# Fitting a minibinder to a Parcubacteria endonuclease

How can a small helical protein hold a surface that is part oily and part charged? This site, on an endonuclease from the Parcubacteria group, mixes aromatic loops with helices bearing both hydrophobic and charged side chains. Covering greasy patches is generally favorable, but polar groups that lose their water need new partners.

All structures and binding outcomes here were computed, and none came from an assay.

Target sequence: MAVIGGKATSPKAARGVSGIRKDIDDETCFYSRWEANIARVFNFERIAWVHQPQRFSLGSHTYTPDFFLPDRGVYVEVKNYWNAYSLERDTKFRALYPNIPLRVISKKEYMKLQSLYAKDIKNWEYINSDWPESV

Starting 77-residue binder: MTKEEQIAVLEIKREALNAQIEEVVAEMRELLAKKAENPGDKEIQEELDRKQAILDKLNAELDMVIDETYALKYELQ

This is the structural model for those sequences.
């Protein structure tokens, strides 16, 4: 079993989520199970990736996307759900950096990726609102 | 109803919830565009807060539907 930590939606649950997953690489510390699983999809498909590649100024705030894919020239953000804060951040980013491609992997898209890859990726990590662990 | 039929109903509900969430998000994007042109407009912020409450409810319902769906699928394995 490769499950680490708890739910990302609770401070107590989030404490066990972050960490290095040696099956992915030796150095990257992921902040969520979803980020780790997306990196597993990249590795499975042999897509090069950089975790937390670039901090962008949004004026009084900064924003760091979860990944950059150097061979595809695109940043990737893994987003469990939208709220007013994250929507405003996304809107500001796109307005200030209109020529920088940013792909958002929403819950809907994440669930499609899980259905396509989870059974073929040995260390797939399920969370409370996803697939129950195998017995 | 069989577990397979229950799963099918839940998947239809999941798709409907996803569509409702997408609609609320689109409305919030429009409100954020208006906010950028009218900073400090209290009525725009109040409408954003109302949409946020709707979105929170929809996401909670979606999480429940997803959990129930996977619990049934797990029982069928």
């Amino acid at each position: 079993m490769a499950v680490i930590g708890g739910k990302a939606t609770s401070p107590k649950a989030a404490r066990g989520v972050s960490g290095i997953r040696k099956d992915i690489d030796d150095e990257t510390c992921f902040y969520s199970r979803w980020e780790a699983n997306i990196a597993r999809v990249f590795n499975f498909e042999r897509i090069a990736w950089v975790h937390q590649p670039q901090r962008f100024s949004l004026g009084s705030h900064t924003y760091t996307p979860d990944f950059f894919l150097p061979d595809r020239g695109v940043y990737v953000e893994v987003k469990n759900y939208w709220n007013a804060y994250s929507l405003e951040r996304d809107t500001k980013f796109r307005a200030l950096y209109p020529n920088i491609p940013l792909r958002v992997i929403s819950k809907k898209e994440y669930m499609k990726l899980q259905s396509l890859y989870a059974k073929d990726i040995k260390n797939w990590e399920y969370i409370n609102s996803d697939w129950p662990e195998s017995v | 109803m069989t577990k397979e039929e229950q799963i099918a109903v839940l998947e239809i509900k999941r798709e409907a919830l996803n569509a409702q969430i997408e609609e609320v998000v689109a409305e919030m994007r429009e409100l954020l565009a208006k906010k950028a042109e009218n900073p400090g407009d209290k009525e725009i912020q109040e409408e954003l807060d109302r949409k946020q409450a709707i979105l929170d409810k929809l996401n909670a319902e979606l999480d429940m539907v997803i959990d129930e769906t996977y619990a049934l699928k797990y029982e069928l394995q």

The binder met the site with two helices. Each design mutated the best binder so far, called the parent sequence, and was compared with it.

## Design 1

Leu55 to Asn and Tyr70 to Leu changed helix 2, where the old residues packed against target Trp82 and Trp131, respectively. Compared with the parent sequence, this binder showed a predicted gain in affinity, and both mutations were kept.

Asn55 hydrogen-bonded to the target's Trp82 backbone, while Leu70 only grazed target Gln114. Binder Leu48 also reached target Ala84, and binder Asn59 bonded to target Lys107. An amide suits exposed loop backbone, though neither mutation could be credited alone.

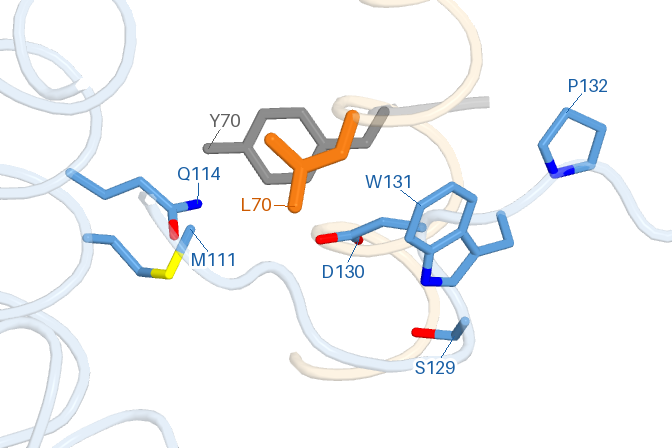
Tyr70 to Leu near Gln114 and Trp131, with the old side chain gray, the new one orange and target residues blue. Throughout, dashed lines are the polar contacts of just the one model drawn; the text follows the consensus of the predictions, so the two can differ.

## Design 2

Glu22 to Arg, Leu48 to Pro and Tyr74 to Leu came together. Glu22 had formed a salt bridge with target Lys108, Leu48 had touched target Ala84, and Tyr74 had no stable partner. The modelled interaction lost a great deal of strength.

No reliable bound structure emerged. Placing a positive charge near lysine, or proline in place of a packing leucine, could each have been responsible.

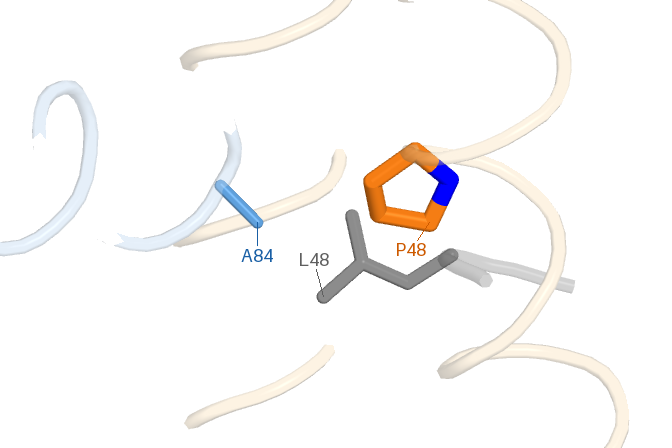
Leu48 to Pro beside target Ala84.

## Design 3

Asn18 to Tyr replaced a helix 1 residue that had only brushed target Lys108. Swapped into the parent sequence, it boosted predicted binding and was carried forward.

Tyr18 packed against that lysine. A lysine has a long hydrocarbon stem beneath its charge, and the broad ring probably covered it better than a short amide could.

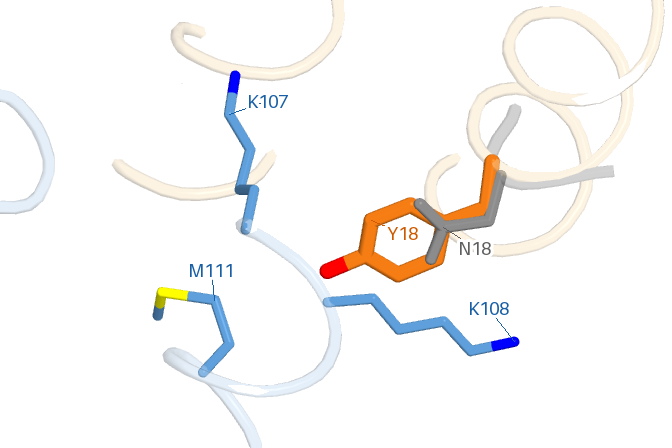
Asn18 to Tyr near target Lys107, Lys108 and Met111.

## Design 4

Asp56 to Gly and Asp63 to Gly removed a hydrogen bond to target Tyr81 and a salt bridge to target Lys107, respectively. Following these mutations, the target was predicted to be bound far worse.

Neither glycine held a contact. Besides losing two polar links, helix 2 may have become less stable, since glycine favors a flexible backbone.

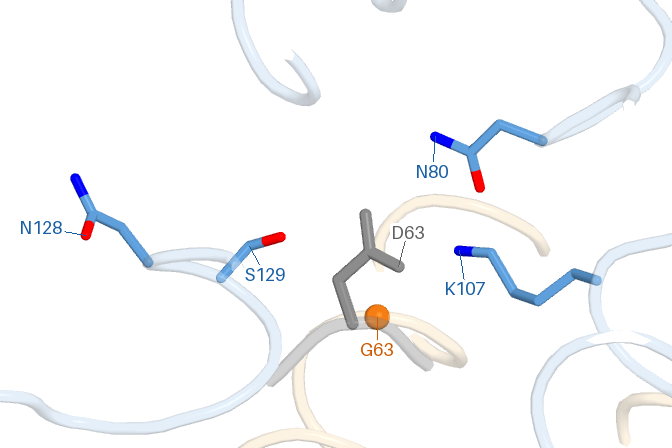
Asp63 to Gly near target Lys107 and Asn128.

## Design 5

Arg29 to Tyr altered a residue resting on target Leu87, and Asp63 to Glu lengthened the acid paired with target Lys107. As a result, computed affinity was lost.

Tyr29 barely reached target Leu87 and Thr91. Glu63 bonded to target Asn128 instead of the lysine, suggesting that the salt bridge depended on length as well as charge, though the tyrosine may have shared the blame.

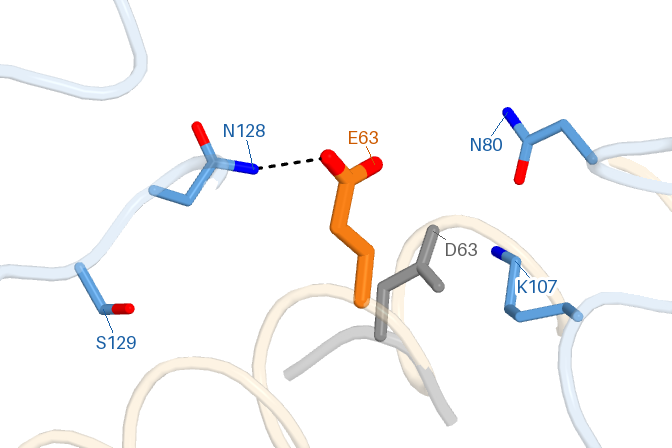
Asp63 to Glu near target Lys107 and Asn128.

## Design 6

Asp63 to Gly, this time alone, replaced the acidic partner of target Lys107. Relative to the parent sequence, the binder showed a large predicted loss of affinity.

Gly63 made no lasting contact, and binder Asn59 also lost its bond to the lysine. This isolated position 63 as important, probably because its aspartate anchored helix 2 to the target.

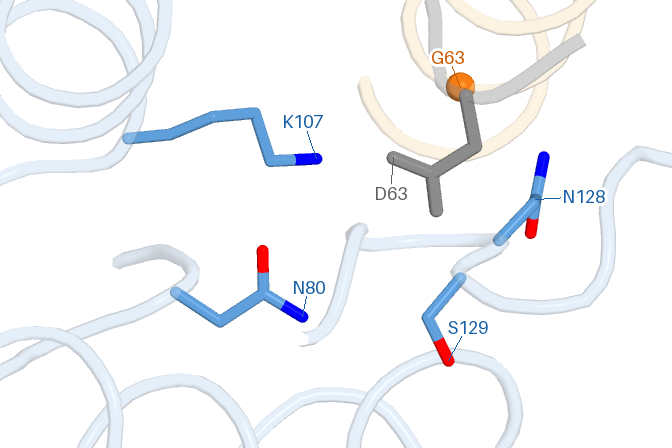
Asp63 to Gly with target Asn80, Lys107 and Ser129.

## Design 7

Arg29 to Tyr was combined with Asn59 to Ser and Asp63 to Ser. Arg29 had touched target Leu87, Asn59 had lain against target Tyr81, and both Asn59 and Asp63 had engaged target Lys107. The variant's predicted interaction was far weaker.

Its placement on the target was uncertain. Short, neutral serines plausibly could not hold the lysine, although the three effects were inseparable.

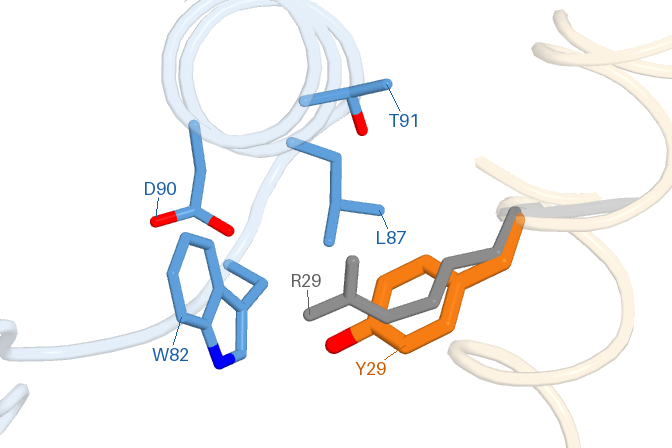
Arg29 to Tyr, overlaid on the parent pose, near target Leu87, Asp90 and Thr91.

## Design 8

Glu15 to Pro, Asp67 to Glu and Leu70 to Glu changed the interface's edge. Glu15 had skimmed target Lys108, Asp67 had bonded to target Asn128, and Leu70 had lightly touched target Met111, Gln114 and Tyr126. Together they left predicted binding about the same, so the parent sequence stayed.

Pro15 had no steady partner. Glu67 packed against target Lys12 and Ile127, while Glu70 hydrogen-bonded to target Gln114 and the Ile127 backbone. These gains may simply have offset the losses.

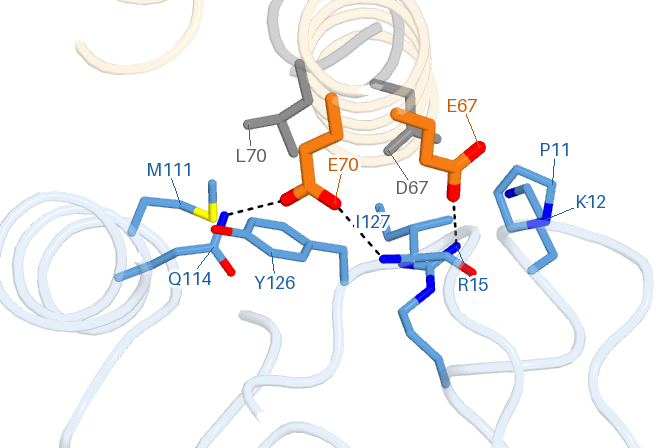
Leu70 to Glu and Asp67 to Glu near target Lys12, Gln114 and Ile127.

## Design 9

Glu15 to Met, Tyr18 to Trp and Val25 to Ala all lay in helix 1. Glu15 had grazed target Lys108, Tyr18 had covered it, and Val25 had packed against target Trp82 and Leu87. The target was expected to be bound much less well afterward.

No dependable pose remained to explain why. Alanine may have left a hydrophobic gap, or tryptophan may have been too bulky.

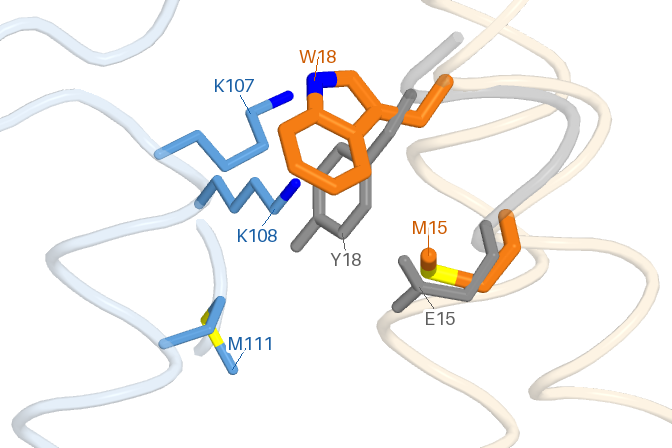
Tyr18 to Trp and Glu15 to Met, overlaid on the parent pose, near target Lys108 and Met111.

## Design 10

Leu32 to Phe joined Asp63 to Gly and Leu70 to Asn. Leu32 had contacted target Leu87 and Glu88, Asp63 had paired with target Lys107, and Leu70 had sat loosely near target Met111. Predicted affinity fell sharply as a result.

Phe32 additionally reached target Ala84 and Thr91, Asn70 brushed target Asn128, and helix 1 gained salt bridges. None of this made up for the contactless Gly63, which had been very costly alone.

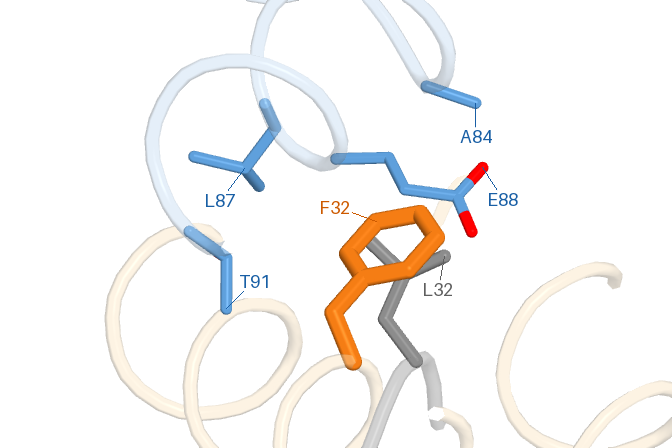
Leu32 to Phe among target Ala84, Leu87, Glu88 and Thr91.

## Design 11

Glu15 to Asp, Val25 to His and Lys35 to Arg revisited helix 1. Val25 had rested on target Trp82 and Leu87, while Glu15 and Lys35 had scarcely touched target Lys108 and Glu88, respectively. Against the parent sequence, the binder showed a predicted gain in affinity, and all three were retained.

Asp15 made no steady contact, His25 kept both packing partners, and Arg35 formed a salt bridge with target Glu88. Arginine's long reach and forked tip suit a carboxylate, a plausible but unisolated explanation.

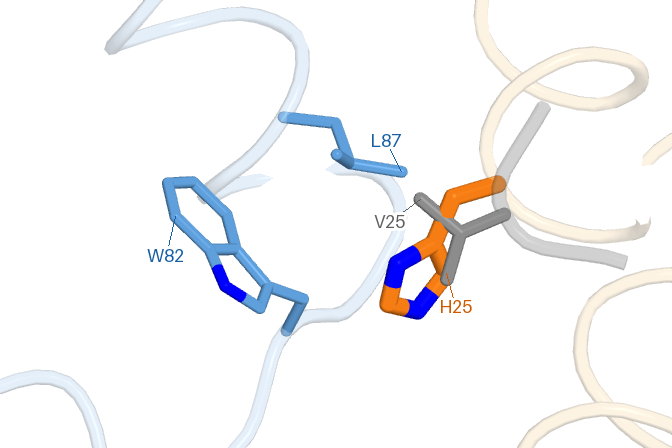
Val25 to His beside target Trp82 and Leu87.

## Design 12

Asp56 to His and Leu62 to Phe put rings in helix 2, where Asp56 had bonded to target Tyr81 and Leu62 had leaned on target Lys107. The computed interaction lost much of its strength.

The binder shifted. His56 now met target Trp131, and Phe62 stayed on the lysine while binder Ile66 lost it. The larger side chains may have disturbed the fit.

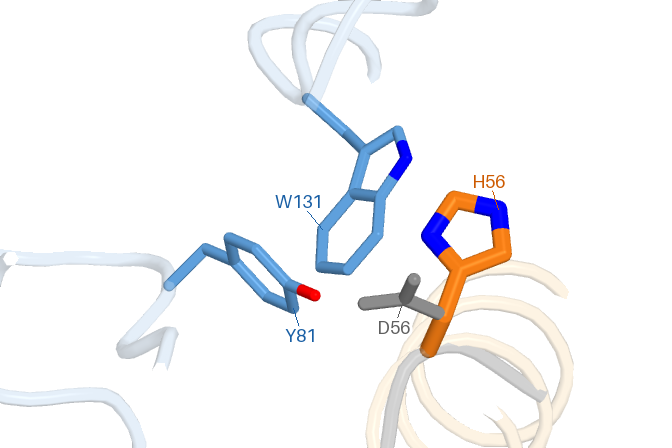
Asp56 to His near target Tyr81 and Trp131, with the old binder overlaid on the new pose.

## Design 13

Leu48 to Lys, Leu62 to Val and Leu70 to Phe replaced leucines that by now packed against target Ala84, Lys107 and Trp131, respectively. Introduced into the parent sequence, they severely impaired predicted binding.

The complex could not be modelled confidently. A charge facing alanine's methyl group was one suspect, and valine's shorter reach another.

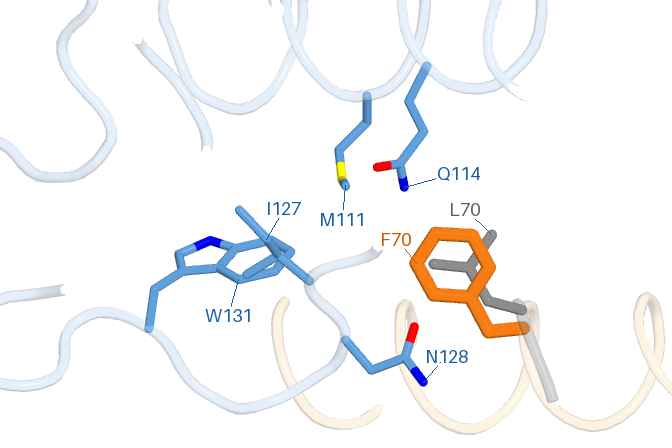
Leu70 to Phe near target Met111, Gln114 and Trp131.

## Design 14

Asp56 to Ser and Asn59 to Ala shortened two residues facing target Tyr81, the first hydrogen-bonded to it and the second packed against it. With these mutations, the target was predicted to be bound worse.

Both interactions survived, so the contacts did not explain the decline.

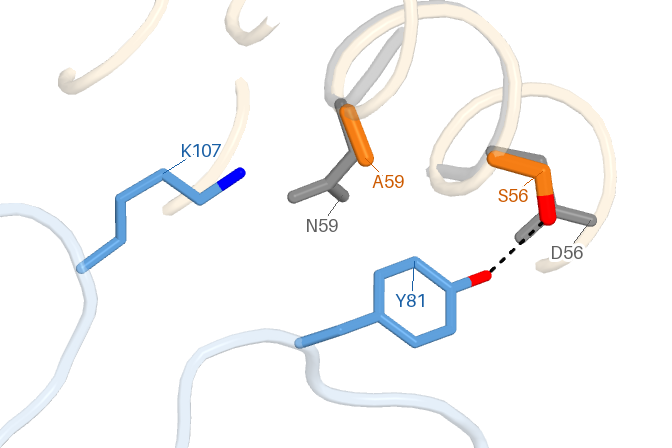
Asn59 to Ala and Asp56 to Ser near target Tyr81 and Lys107.

## Design 15

Leu32 to Met, Arg35 to Lys and Tyr74 to Gln came next. Leu32 had covered target Ala84, Leu87 and Glu88, Arg35 had paired with that glutamate, and Tyr74 had come to rest on target Pro132. The result was a loss of modelled affinity.

Met32 kept its partners, but Lys35 and Gln74 held none, and binder Arg29 and Leu48 lost their packing. This was consistent with arginine suiting position 35 better than lysine, without proving it.

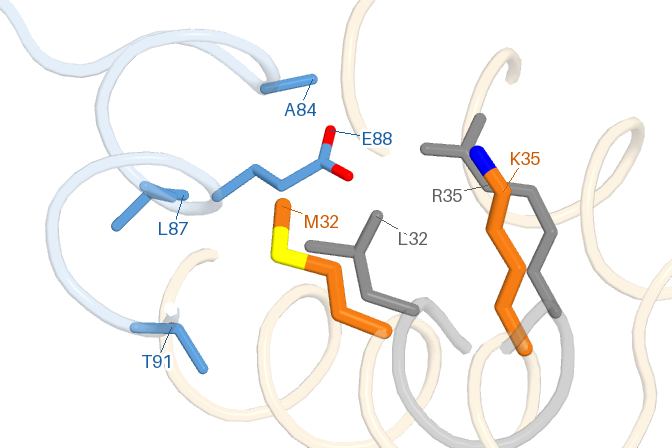
Leu32 to Met and Arg35 to Lys near target Ala84, Leu87 and Glu88.

## Design 16

Glu22 to Gln, Leu48 to Trp and Tyr74 to Phe altered a faint contact with target Lys108 and packing against target Ala84 and Pro132, respectively. Compared with the parent sequence, the binder suffered a large predicted loss of affinity.

No trustworthy pose was found. Tryptophan was the most drastic change in shape and may not have fitted where leucine had.

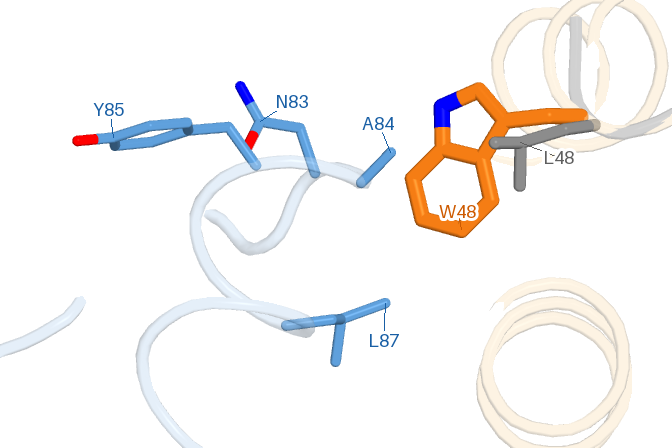
Leu48 to Trp, overlaid on the parent pose, near target Asn83, Ala84 and Tyr85.

## Design 17

Leu48 to Asn, alone, put a similarly sized polar residue where leucine had packed against target Ala84. The variant's interaction was predicted to be much weaker.

Asn48 hardly touched the alanine, and binder Gln52 lost both its packing on target Asn83 and its bond to the Ala84 backbone. Leucine's shape and oiliness apparently seated this end of helix 2, which would also fit the results with Pro, Lys and Trp.

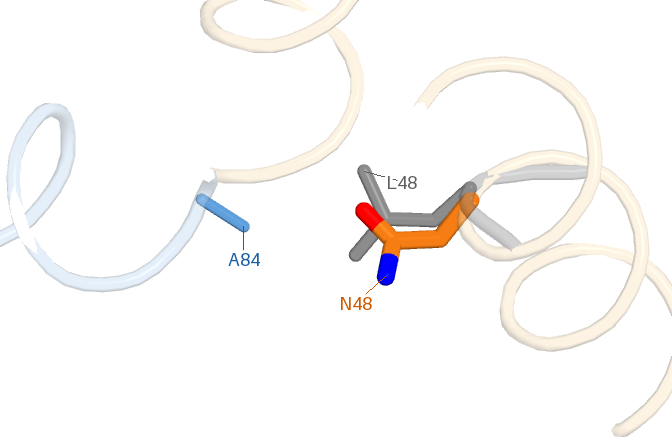
Leu48 to Asn beside target Ala84, with the old binder overlaid on the new pose.

## Design 18

Asn55 to Arg, Asn59 to Gly and Ile66 to Val changed helix 2. Asn55 had bonded to the target's Trp82 backbone, Asn59 had touched target Tyr81, and Ile66 had spanned target Lys107 and Met111. Placed in the parent sequence, the trio greatly impaired computed binding.

Arg55 traded the backbone bond for a salt bridge with target Asp130. Gly59 lost contact, Val66 kept only the methionine, and binder Leu48 left target Ala84. The new charge pair probably could not repay so many losses.

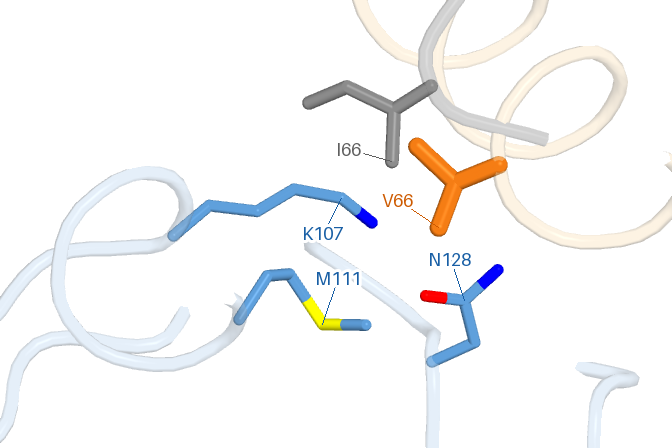
Ile66 to Val near target Lys107 and Met111.

## Design 19

Asp67 to Phe replaced an acid that by this stage only grazed target Trp131. Following the mutation, the target was predicted to be bound less well.

Phe67 packed against the tryptophan, and binder Asp63 gained a contact with target Ser129. The contacts offered no explanation, a reminder that added packing need not help.

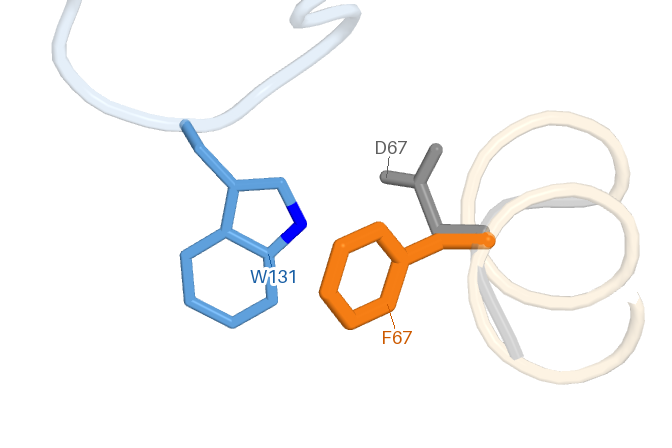
Asp67 to Phe beside target Trp131.

## What this target wants

Design 11 was the best overall, with a confidently modelled interface and far better predicted binding than the start. It carried Glu15 to Asp, Asn18 to Tyr, Val25 to His, Lys35 to Arg, Leu55 to Asn and Tyr70 to Leu.

Final sequence: MTKEEQIAVLEIKRDALYAQIEEVHAEMRELLAKRAENPGDKEIQEELDRKQAINDKLNAELDMVIDETLALKYELQ

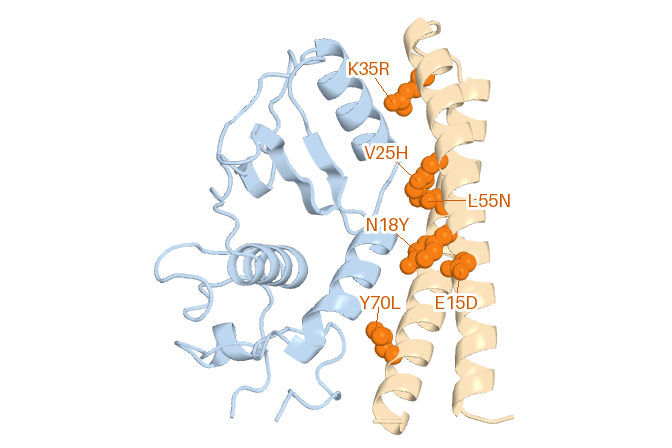
The final complex, with the target pale blue, the binder pale orange and side chains differing from the start as orange spheres.

Single mutations gave the clearest evidence. The predictions favored binder Asp63 as a short acid for target Lys107, Leu48 as a hydrophobic partner for target Ala84, and Tyr18 as a ring against target Lys108.

With less direct support, they favored binder His25, Met28, Arg29 and Leu32 packed around target Leu87, and Arg35 paired with target Glu88. In helix 2, polar Gln52, Asn55, Asp56 and Asn59 suited the target's stretch from Tyr81 to Ala84, while hydrophobic Leu62 and Ile66 covered target Lys107. Binder Leu70 and Tyr74 met target Trp131 and Pro132, although position 70 also tolerated glutamate in one combination.

The predictions argued against replacing binder Asp63 or Leu48, putting glycines along helix 2's binding face, or adding phenylalanine at 67. Extra contacts did not rescue designs that gave up those two anchors.